# A Minibinder Against Peptide Deformylase

The target is peptide deformylase from Bacteria candidate phyla.

Target sequence: MALSVLKYPASGLRKKAAPVEKIGEEIFNLVEAMIETMLTEDGLGLAANQVGKDSRIFVLNTTPREEQPQSMAFINPVVLHQEGEVKGEEGCLSFPELYLDIARPEKVRIYAKDLYNEGFILDVAGILARAVMHEMDHLNGILFIDHAADTDRENLQKYLAGLAKEVEVREER

Starting binder sequence: QSSDERQFEQLLDAVENQFPVFASAIRRYLESIEDGDDDVEEDAKQVRQTLVDFTVAIVALIEFLAQ

Predicted starting complex, target first:
């Protein structure tokens, strides 16, 4: 069952996720719902914060170019190593139609637990490394707008001003 | 905040996040021993698994500080 994705400036997006202490049925169901939500929204990744949950979990589509996506869950993830720096365009399901150039590591090594509480290490590069770092930020209440380059500042300000007006209109109704 | 400062904070956060998970597993294991519960073996496994997770975070932080 797909979940609702929180949109900026919803307060849940800024909360720091708590570690998962036990991987049981509730976590299994949450991960399945997160994967469904990510794929339905055509997202490359989704953090639990974005669906109003405070668990340290994110999911990724690790084969974004393929018709049959292979999804992975990362529970209590830790970035073990990162190297390089590359600017690239990022979007986010919590900021519809906003795209920014963000600097991220070129390569990332990550440790996490899977749904069966087995630890694994994954080495990723390029777009997947970018996705990992984007989702790790979400778990710490950090949003990609926090990394916006100076050249994107005016575009970002216009976007945020538009959101403020939408909130004012909604509240007046 | 520099890239190195951000990575340090991420690694420190990882250590801080993993410790209570490990501590909780230890408490649960000790309770299962005291109560004579059928779950003693599974609780012992959880202690070992969470110890590995905590150690991974610590080693990653130490390796970062050593560069």
């Amino acid at each position: 069952m797909a979940l609702s994705v929180l949109k900026y400036p919803a307060s849940g997006l800024r909360k720091k996720a708590a570690p998962v202490e036990k991987i049981g049925e509730e976590i299994f169901n949450l991960v399945e719902a997160m994967i469904e939500t990510m794929l339905t929204e055509d997202g490359l990744g989704l953090a639990a914060n974005q669906v109003g949950k405070d668990s340290r979990i994110f999911v990724l589509n690790t084969t974004p170019r393929e018709e049959q996506p292979q999804s992975m869950a990362f529970i209590n993830p830790v970035v073990l190593h990162q190297e390089g720096e590359v600017k690239g365009e990022e979007g986010c399901l919590s900021f519809p139609e906003l795209y920014l150039d963000i600097a991220r590591p070129e390569k990332v090594r990550i440790y996490a637990k899977d749904l069966y509480n087995e630890g694994f290490i994954l080495d990723v590069a390029g777009i997947l490394a970018r996705a990992v770092m984007h989702e790790m930020d979400h778990l710490n209440g950090i949003l990609f707008i926090d990394h916006a380059a100076d050249t994107d500042r005016e575009n970002l300000q216009k976007y945020l001003a538009g959101l403020a007006k939408e909130v004012e209109v909604r509240e007046e109704r | 905040q520099s890239s190195d400062e951000r990575q340090f904070e991420q690694l420190l956060d990882a250590v801080e996040n993993q410790f209570p998970v490990f501590a909780s597993a230890i408490r649960r294991y000790l309770e299962s021993i005291e109560d004579g519960d059928d779950d003693v073996e599974e609780d012992a496994k959880q202690v070992r698994q969470t110890l590995v997770d905590f150690t991974v975070a610590i080693v990653a932080l130490i390796e970062f500080l050593a560069q």

Every structure and every effect described here is computed, and none has been confirmed by experiment.

## Contacts along the two binder helices

The mutation p.Val21Tyr, in the first helix of the starting binder, is predicted to strongly disfavor binding. Val21 rests against the target's Pro19 and Glu21, whereas the mutant cannot be placed reliably on the target. A large aromatic ring may not fit where the compact valine sits.

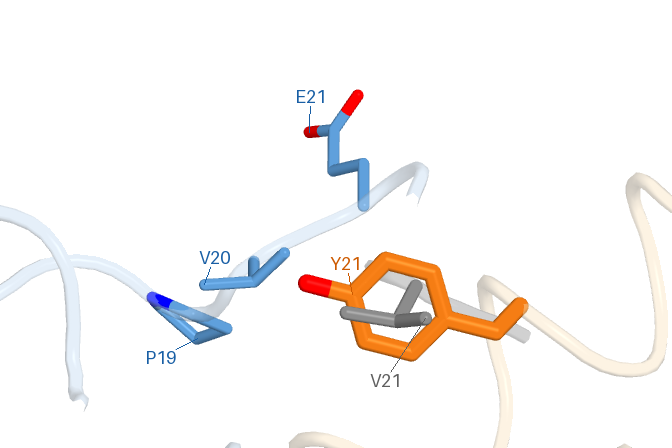
Binder mutation p.Val21Tyr beside target Pro19, Val20 and Glu21, with the old side chain in gray, the new one in orange and the target's residues in blue. Here and below, any dashes link polar atoms that lie close in one sampled model; a bond that most other predictions lack is treated as absent in the text.

According to the prediction, p.Gln49Pro in the second helix makes the binder far worse at holding the target. Gln49 forms a hydrogen bond with target Asn117, and the mutant has no dependable binding mode. Proline lacks both that polar group and the backbone NH a helix relies on, so it may distort the helix as well.

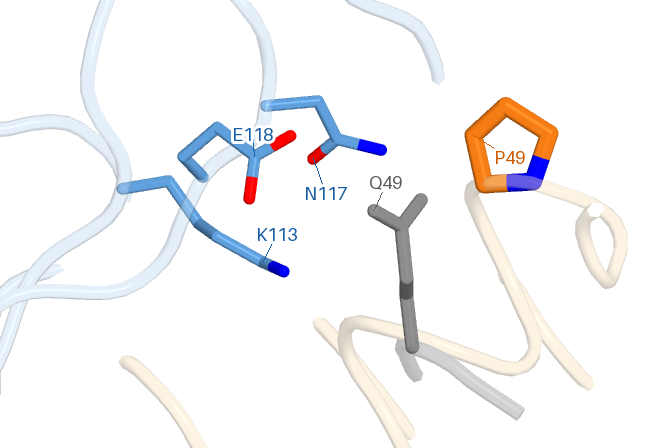
Binder mutation p.Gln49Pro, laid onto the earlier design's pose, with target Lys113, Asn117 and Glu118.

The p.Ala14Glu change in the first helix seems to hurt predicted binding. Ala14 sets its methyl group against target Val78, but with glutamate the complex becomes uncertain. A longer, charged side chain probably suits this close, nonpolar contact poorly.

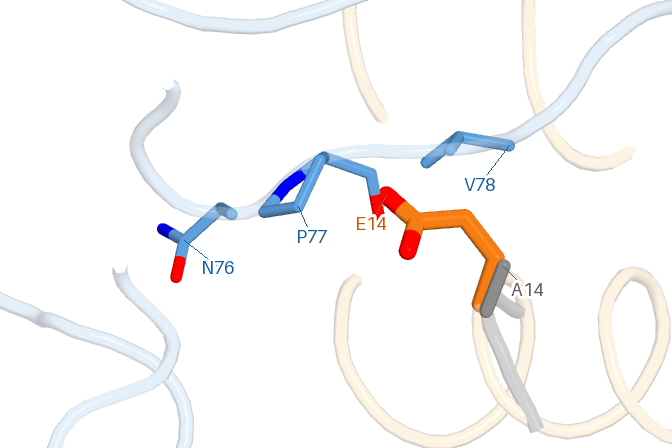
Binder mutation p.Ala14Glu, laid onto the earlier design's pose, with target Asn76, Pro77 and Val78.

The p.Leu11Glu form of the binder is predicted to grip the target far less tightly. Leu11, a turn before Ala14, only grazes target Val79, yet the mutant finds no convincing placement. So light a contact does not explain the loss, although the leucine may also support the binder's own fold.

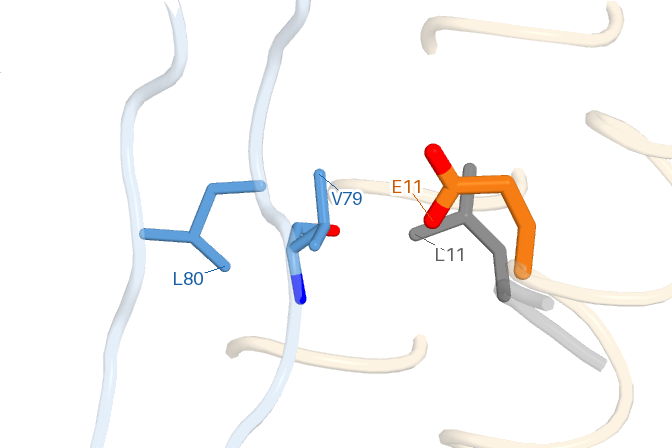
Binder mutation p.Leu11Glu with target Val79 and Leu80.

In the same helix, p.Asp13Ile has an essentially neutral influence on predicted binding. Asp13 forms a salt bridge with target Lys16, while isoleucine merely brushes target Arg56 and Asn140. The salt bridge therefore appears dispensable, as ion pairs exposed to water often are. The starting design remains the current lead.

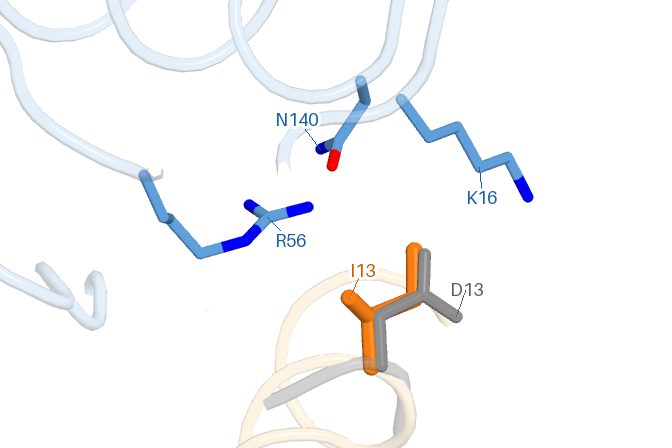
Binder mutation p.Asp13Ile with target Lys16, Arg56 and Asn140.

## The second helix opposite target Tyr111, Lys113 and Asn117

According to the prediction, p.Gln46Asp makes the binder better at holding the target. Both residues hydrogen-bond to target Asn117, and the new contacts arise elsewhere. Binder Ser24 settles against target Glu21, and binder Arg28 bonds to that residue's backbone, despite approaching the like charge of target Lys22. The shorter, acidic side chain may let the binder seat differently. This mutant becomes the current lead.

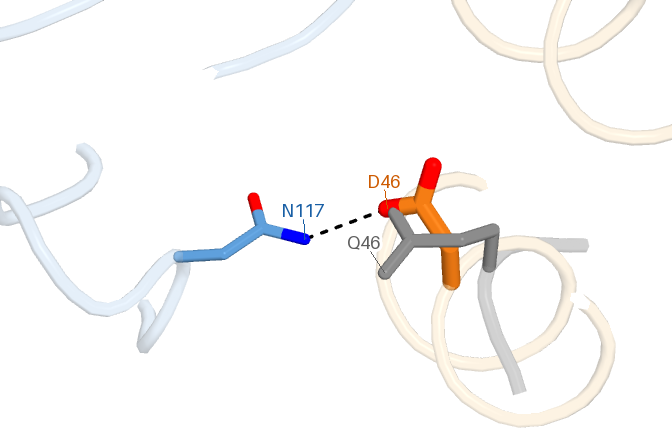
Binder mutation p.Gln46Asp with target Asn117.

The p.Asp53Glu change seems to hurt modelled binding severely. Asp53 lies against target Tyr111 and Lys113, forming a hydrogen bond with the tyrosine and a salt bridge with the lysine. Glutamate keeps the charge but yields no reliable complex, which suggests that even an extra methylene group misplaces the carboxylate.

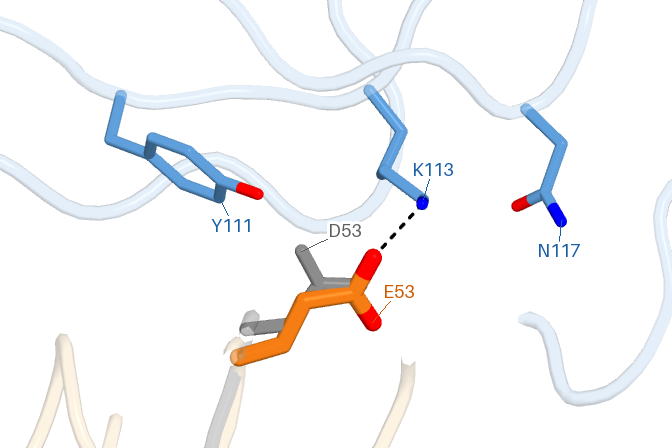
Binder mutation p.Asp53Glu with target Tyr111, Lys113 and Asn117.

## The start of the first helix

The p.Arg6Tyr form is expected to grip the target about as tightly as the current lead. Arg6 makes only glancing contact with target His147, while the tyrosine forms a hydrogen bond with target Asp137. The new bond brings no evident advantage, and the mutation is not kept.

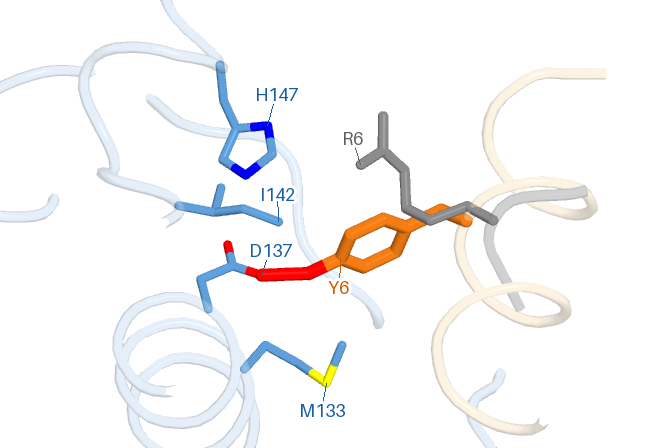
Binder mutation p.Arg6Tyr with target Met133, Asp137, Ile142 and His147.

At the next position, p.Gln7Arg has a roughly neutral influence on computed binding. Gln7 leans on target Gln82. Arginine instead lies against target Val79 and hydrogen-bonds to the backbone of Val79 and Leu80. The exchange appears to be an even one, and the current lead retains glutamine.

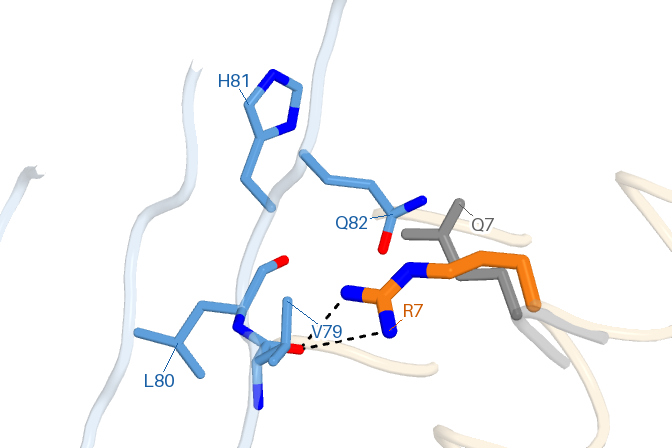
Binder mutation p.Gln7Arg with target Val79, Leu80, His81 and Gln82.

## The middle of the second helix

According to the prediction, p.Gln49His makes the binder much worse at holding the target. In the current lead, Gln49 hydrogen-bonds to both the backbone and the side chain of target Asn117. Histidine only skims target Lys113 and Asn117, so its rigid ring seems to give up those bonds without supplying a replacement.

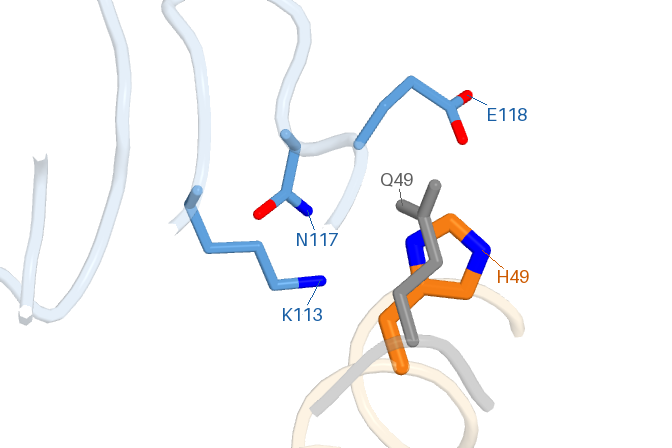
Binder mutation p.Gln49His with target Lys113, Asn117 and Glu118.

The p.Asp53Gly change seems to hurt greatly, leaving no trustworthy predicted complex. Glycine removes the side chain that engages target Tyr111 and Lys113, and it may also loosen the helix. Together with the glutamate mutant, this suggests that the site needs a carboxylate held at the reach of aspartate.

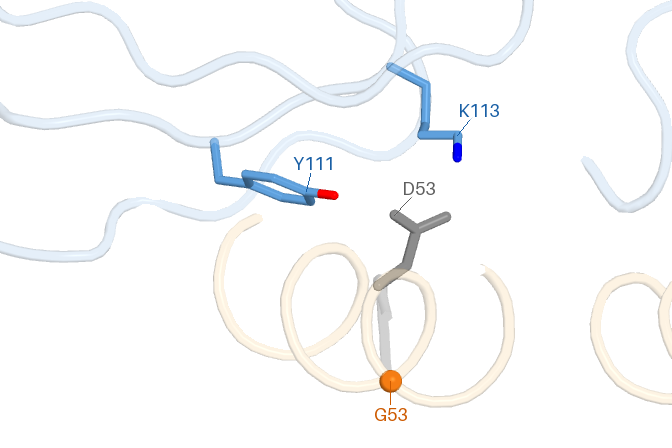
Binder mutation p.Asp53Gly, laid onto the earlier design's pose, with target Tyr111 and Lys113.

The p.Gln49Ser form is predicted to grip the target more tightly. The glutamine's bonds to target Asn117 give way to a hydrogen bond between serine and target Lys113. Position 49 can evidently change partners, and a small hydroxyl may provide a well-placed polar contact that proline and histidine do not. The mutation joins p.Gln46Asp in the current lead.

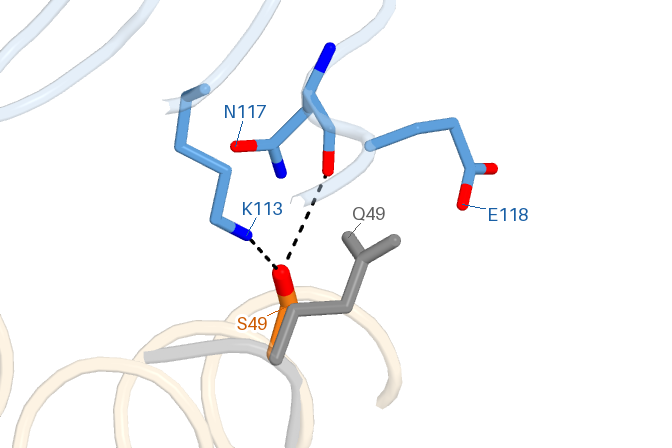
Binder mutation p.Gln49Ser with target Lys113, Asn117 and Glu118.

## The first helix along target Val78 to Gln82

Introduced into this lead, p.Arg6Tyr is predicted to strongly disfavor binding. Arg6 has no persistent target contact here, yet the mutant lacks a well-defined position on the target. The contacts do not explain why a mutation that is neutral alongside binder Gln49 is so costly alongside Ser49.

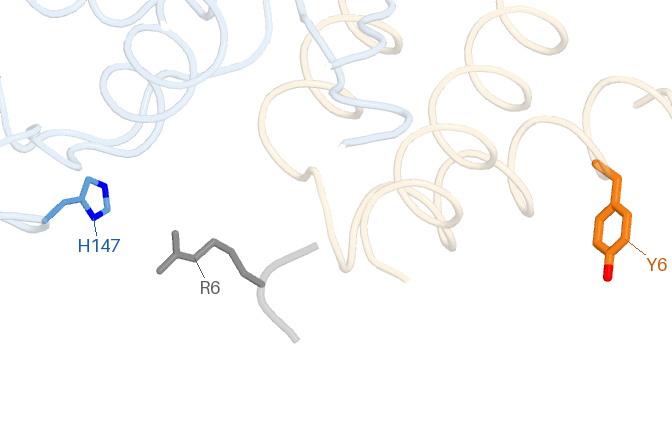
Binder mutation p.Arg6Tyr, laid onto the earlier design's pose, with target His147.

According to the prediction, p.Asn17Val makes the binder better at holding the target. Asn17 touches target Pro19, whereas valine nestles against target Arg56 and Val78, plausibly extending the nonpolar contact made by binder Ala14. Nearby, binder Gln10 meets target Val79, and binder Gln7 trades its packing against target Gln82 for hydrogen bonds to the backbone of Leu80 and Gln82. Binder Asp13 loses its salt bridge to target Lys16, and binder Val21 its contact with target Glu21. The mutant becomes the current lead.

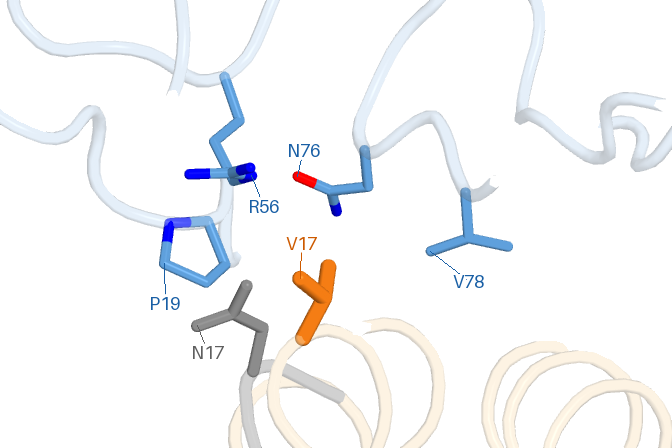
Binder mutation p.Asn17Val with target Pro19, Arg56, Asn76 and Val78.

With Val17 in place, the p.Gln7Arg change seems to hurt predicted binding badly. Arginine bonds to the target backbone at Val79 and Leu80 rather than Leu80 and Gln82, and rests against Gln82. The salt bridge from binder Asp13 returns, but binder Gln10, Leu11 and Val17 lose their packing with target Val79, Leu80 and Val78, respectively. The long side chain, tolerated earlier, may now push the helix off its new seat.

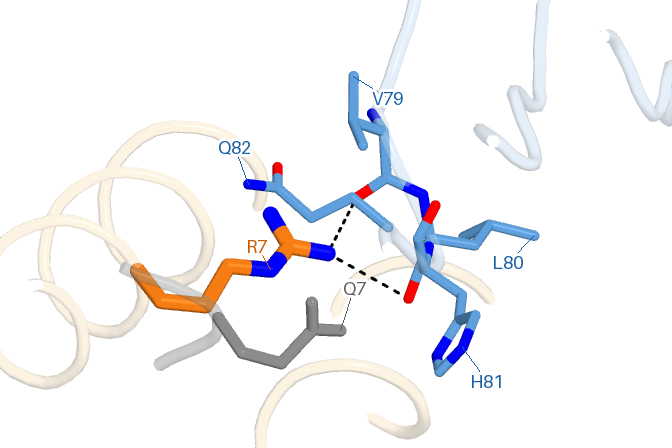
Binder mutation p.Gln7Arg with target Val79, Leu80, His81 and Gln82.

The p.Arg6Tyr form of the same lead is expected to grip the target less tightly. Arginine and tyrosine alike make only marginal contact with target Gln82, so the contacts offer no clear cause. Arg6 stays.

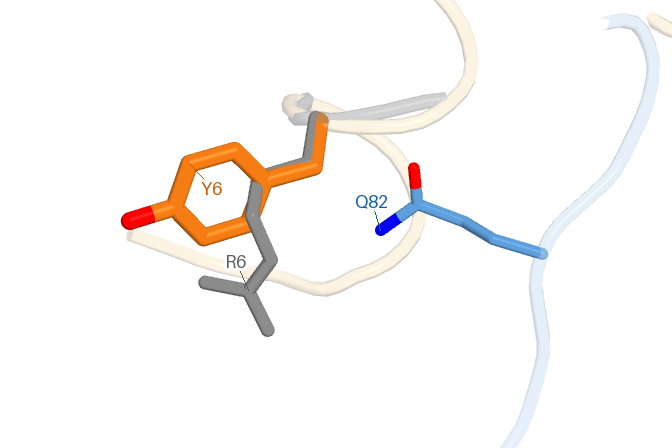
Binder mutation p.Arg6Tyr with target Gln82.

## The flanks at target Asn117 and Gln82

In the second helix, p.Asp46Thr is predicted to disfavor binding. Asp46 hydrogen-bonds to target Asn117, while threonine keeps no lasting contact. Binder Ser24 and Arg28 also let go of target Glu21, and binder Asp43 loses a salt bridge with target Lys22. Since the Glu21 contacts arrive and depart with the aspartate, it probably helps position that part of the binder. The current lead keeps Asp46.

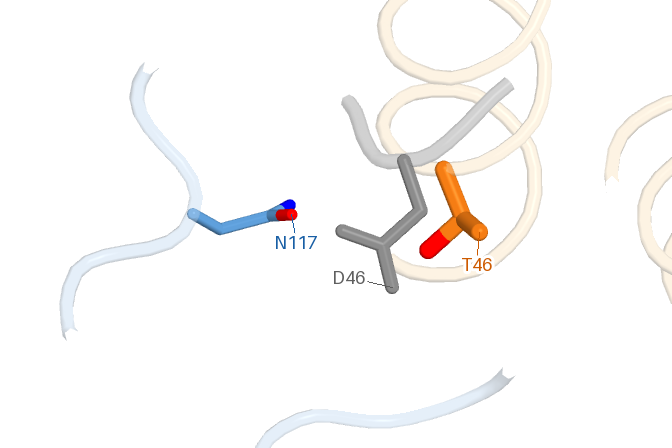
Binder mutation p.Asp46Thr with target Asn117.

According to the prediction, p.Gln7Asn in the first helix makes the binder better at holding the target. Asparagine gives up the backbone bond to target Leu80, keeps the one to target Gln82, and also packs against that residue. Binder Arg6 now leans on Gln82 too, while the salt bridge between binder Asp43 and target Lys22 disappears. The shorter amide may let this end of the helix sit closer to the target strand. The mutation is kept.

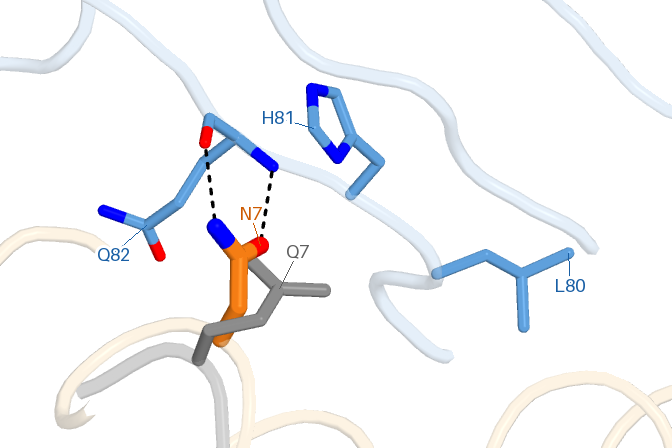
Binder mutation p.Gln7Asn with target Leu80, His81 and Gln82.

## The interface as a whole

The best design combines p.Gln7Asn, p.Asn17Val, p.Gln46Asp and p.Gln49Ser. It is predicted to bind far better than the starting design, and its interface is modelled with confidence.

Final binder sequence: QSSDERNFEQLLDAVEVQFPVFASAIRRYLESIEDGDDDVEEDAKDVRSTLVDFTVAIVALIEFLAQ

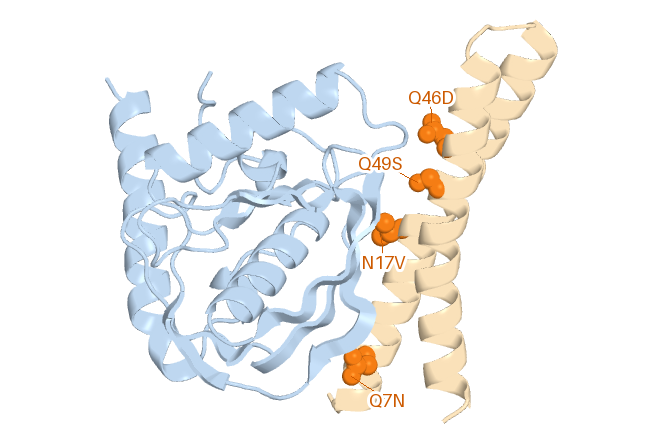
The whole final complex, with the target in pale blue, the binder in pale orange and the side chains that differ from the start as orange spheres.

On the binder's first helix, the predictions favor a nonpolar face: Leu11 against target Leu80, a small Ala14 against target Val78, Val17 against target Arg56 and Val78, and a compact Val21 against target Pro19. Polar contacts flank this face. At one end, a short amide at binder position 7 meets the backbone of target Gln82, and at the other, binder Ser24 and Arg28 engage target Glu21.

On the second helix, they favor short polar side chains. Binder Asp53 engages target Tyr111 and Lys113, supported by binder Ser49 bonding to the lysine and binder Val56 resting on the tyrosine and target Leu80. Binder position 46 prefers aspartate to glutamine or threonine. It bonds to target Asn117 in earlier leads and pairs with target Lys22 in the final complex, as does binder Glu42.

The predictions argue against glutamate at binder positions 11 and 14, tyrosine at 21, proline or histidine at 49, and lengthening or removing the side chain of Asp53. Tyrosine at 6 and arginine at 7 are also best avoided: both are neutral in an early lead and harmful in later ones, so tolerance at these positions depends on the rest of the binder.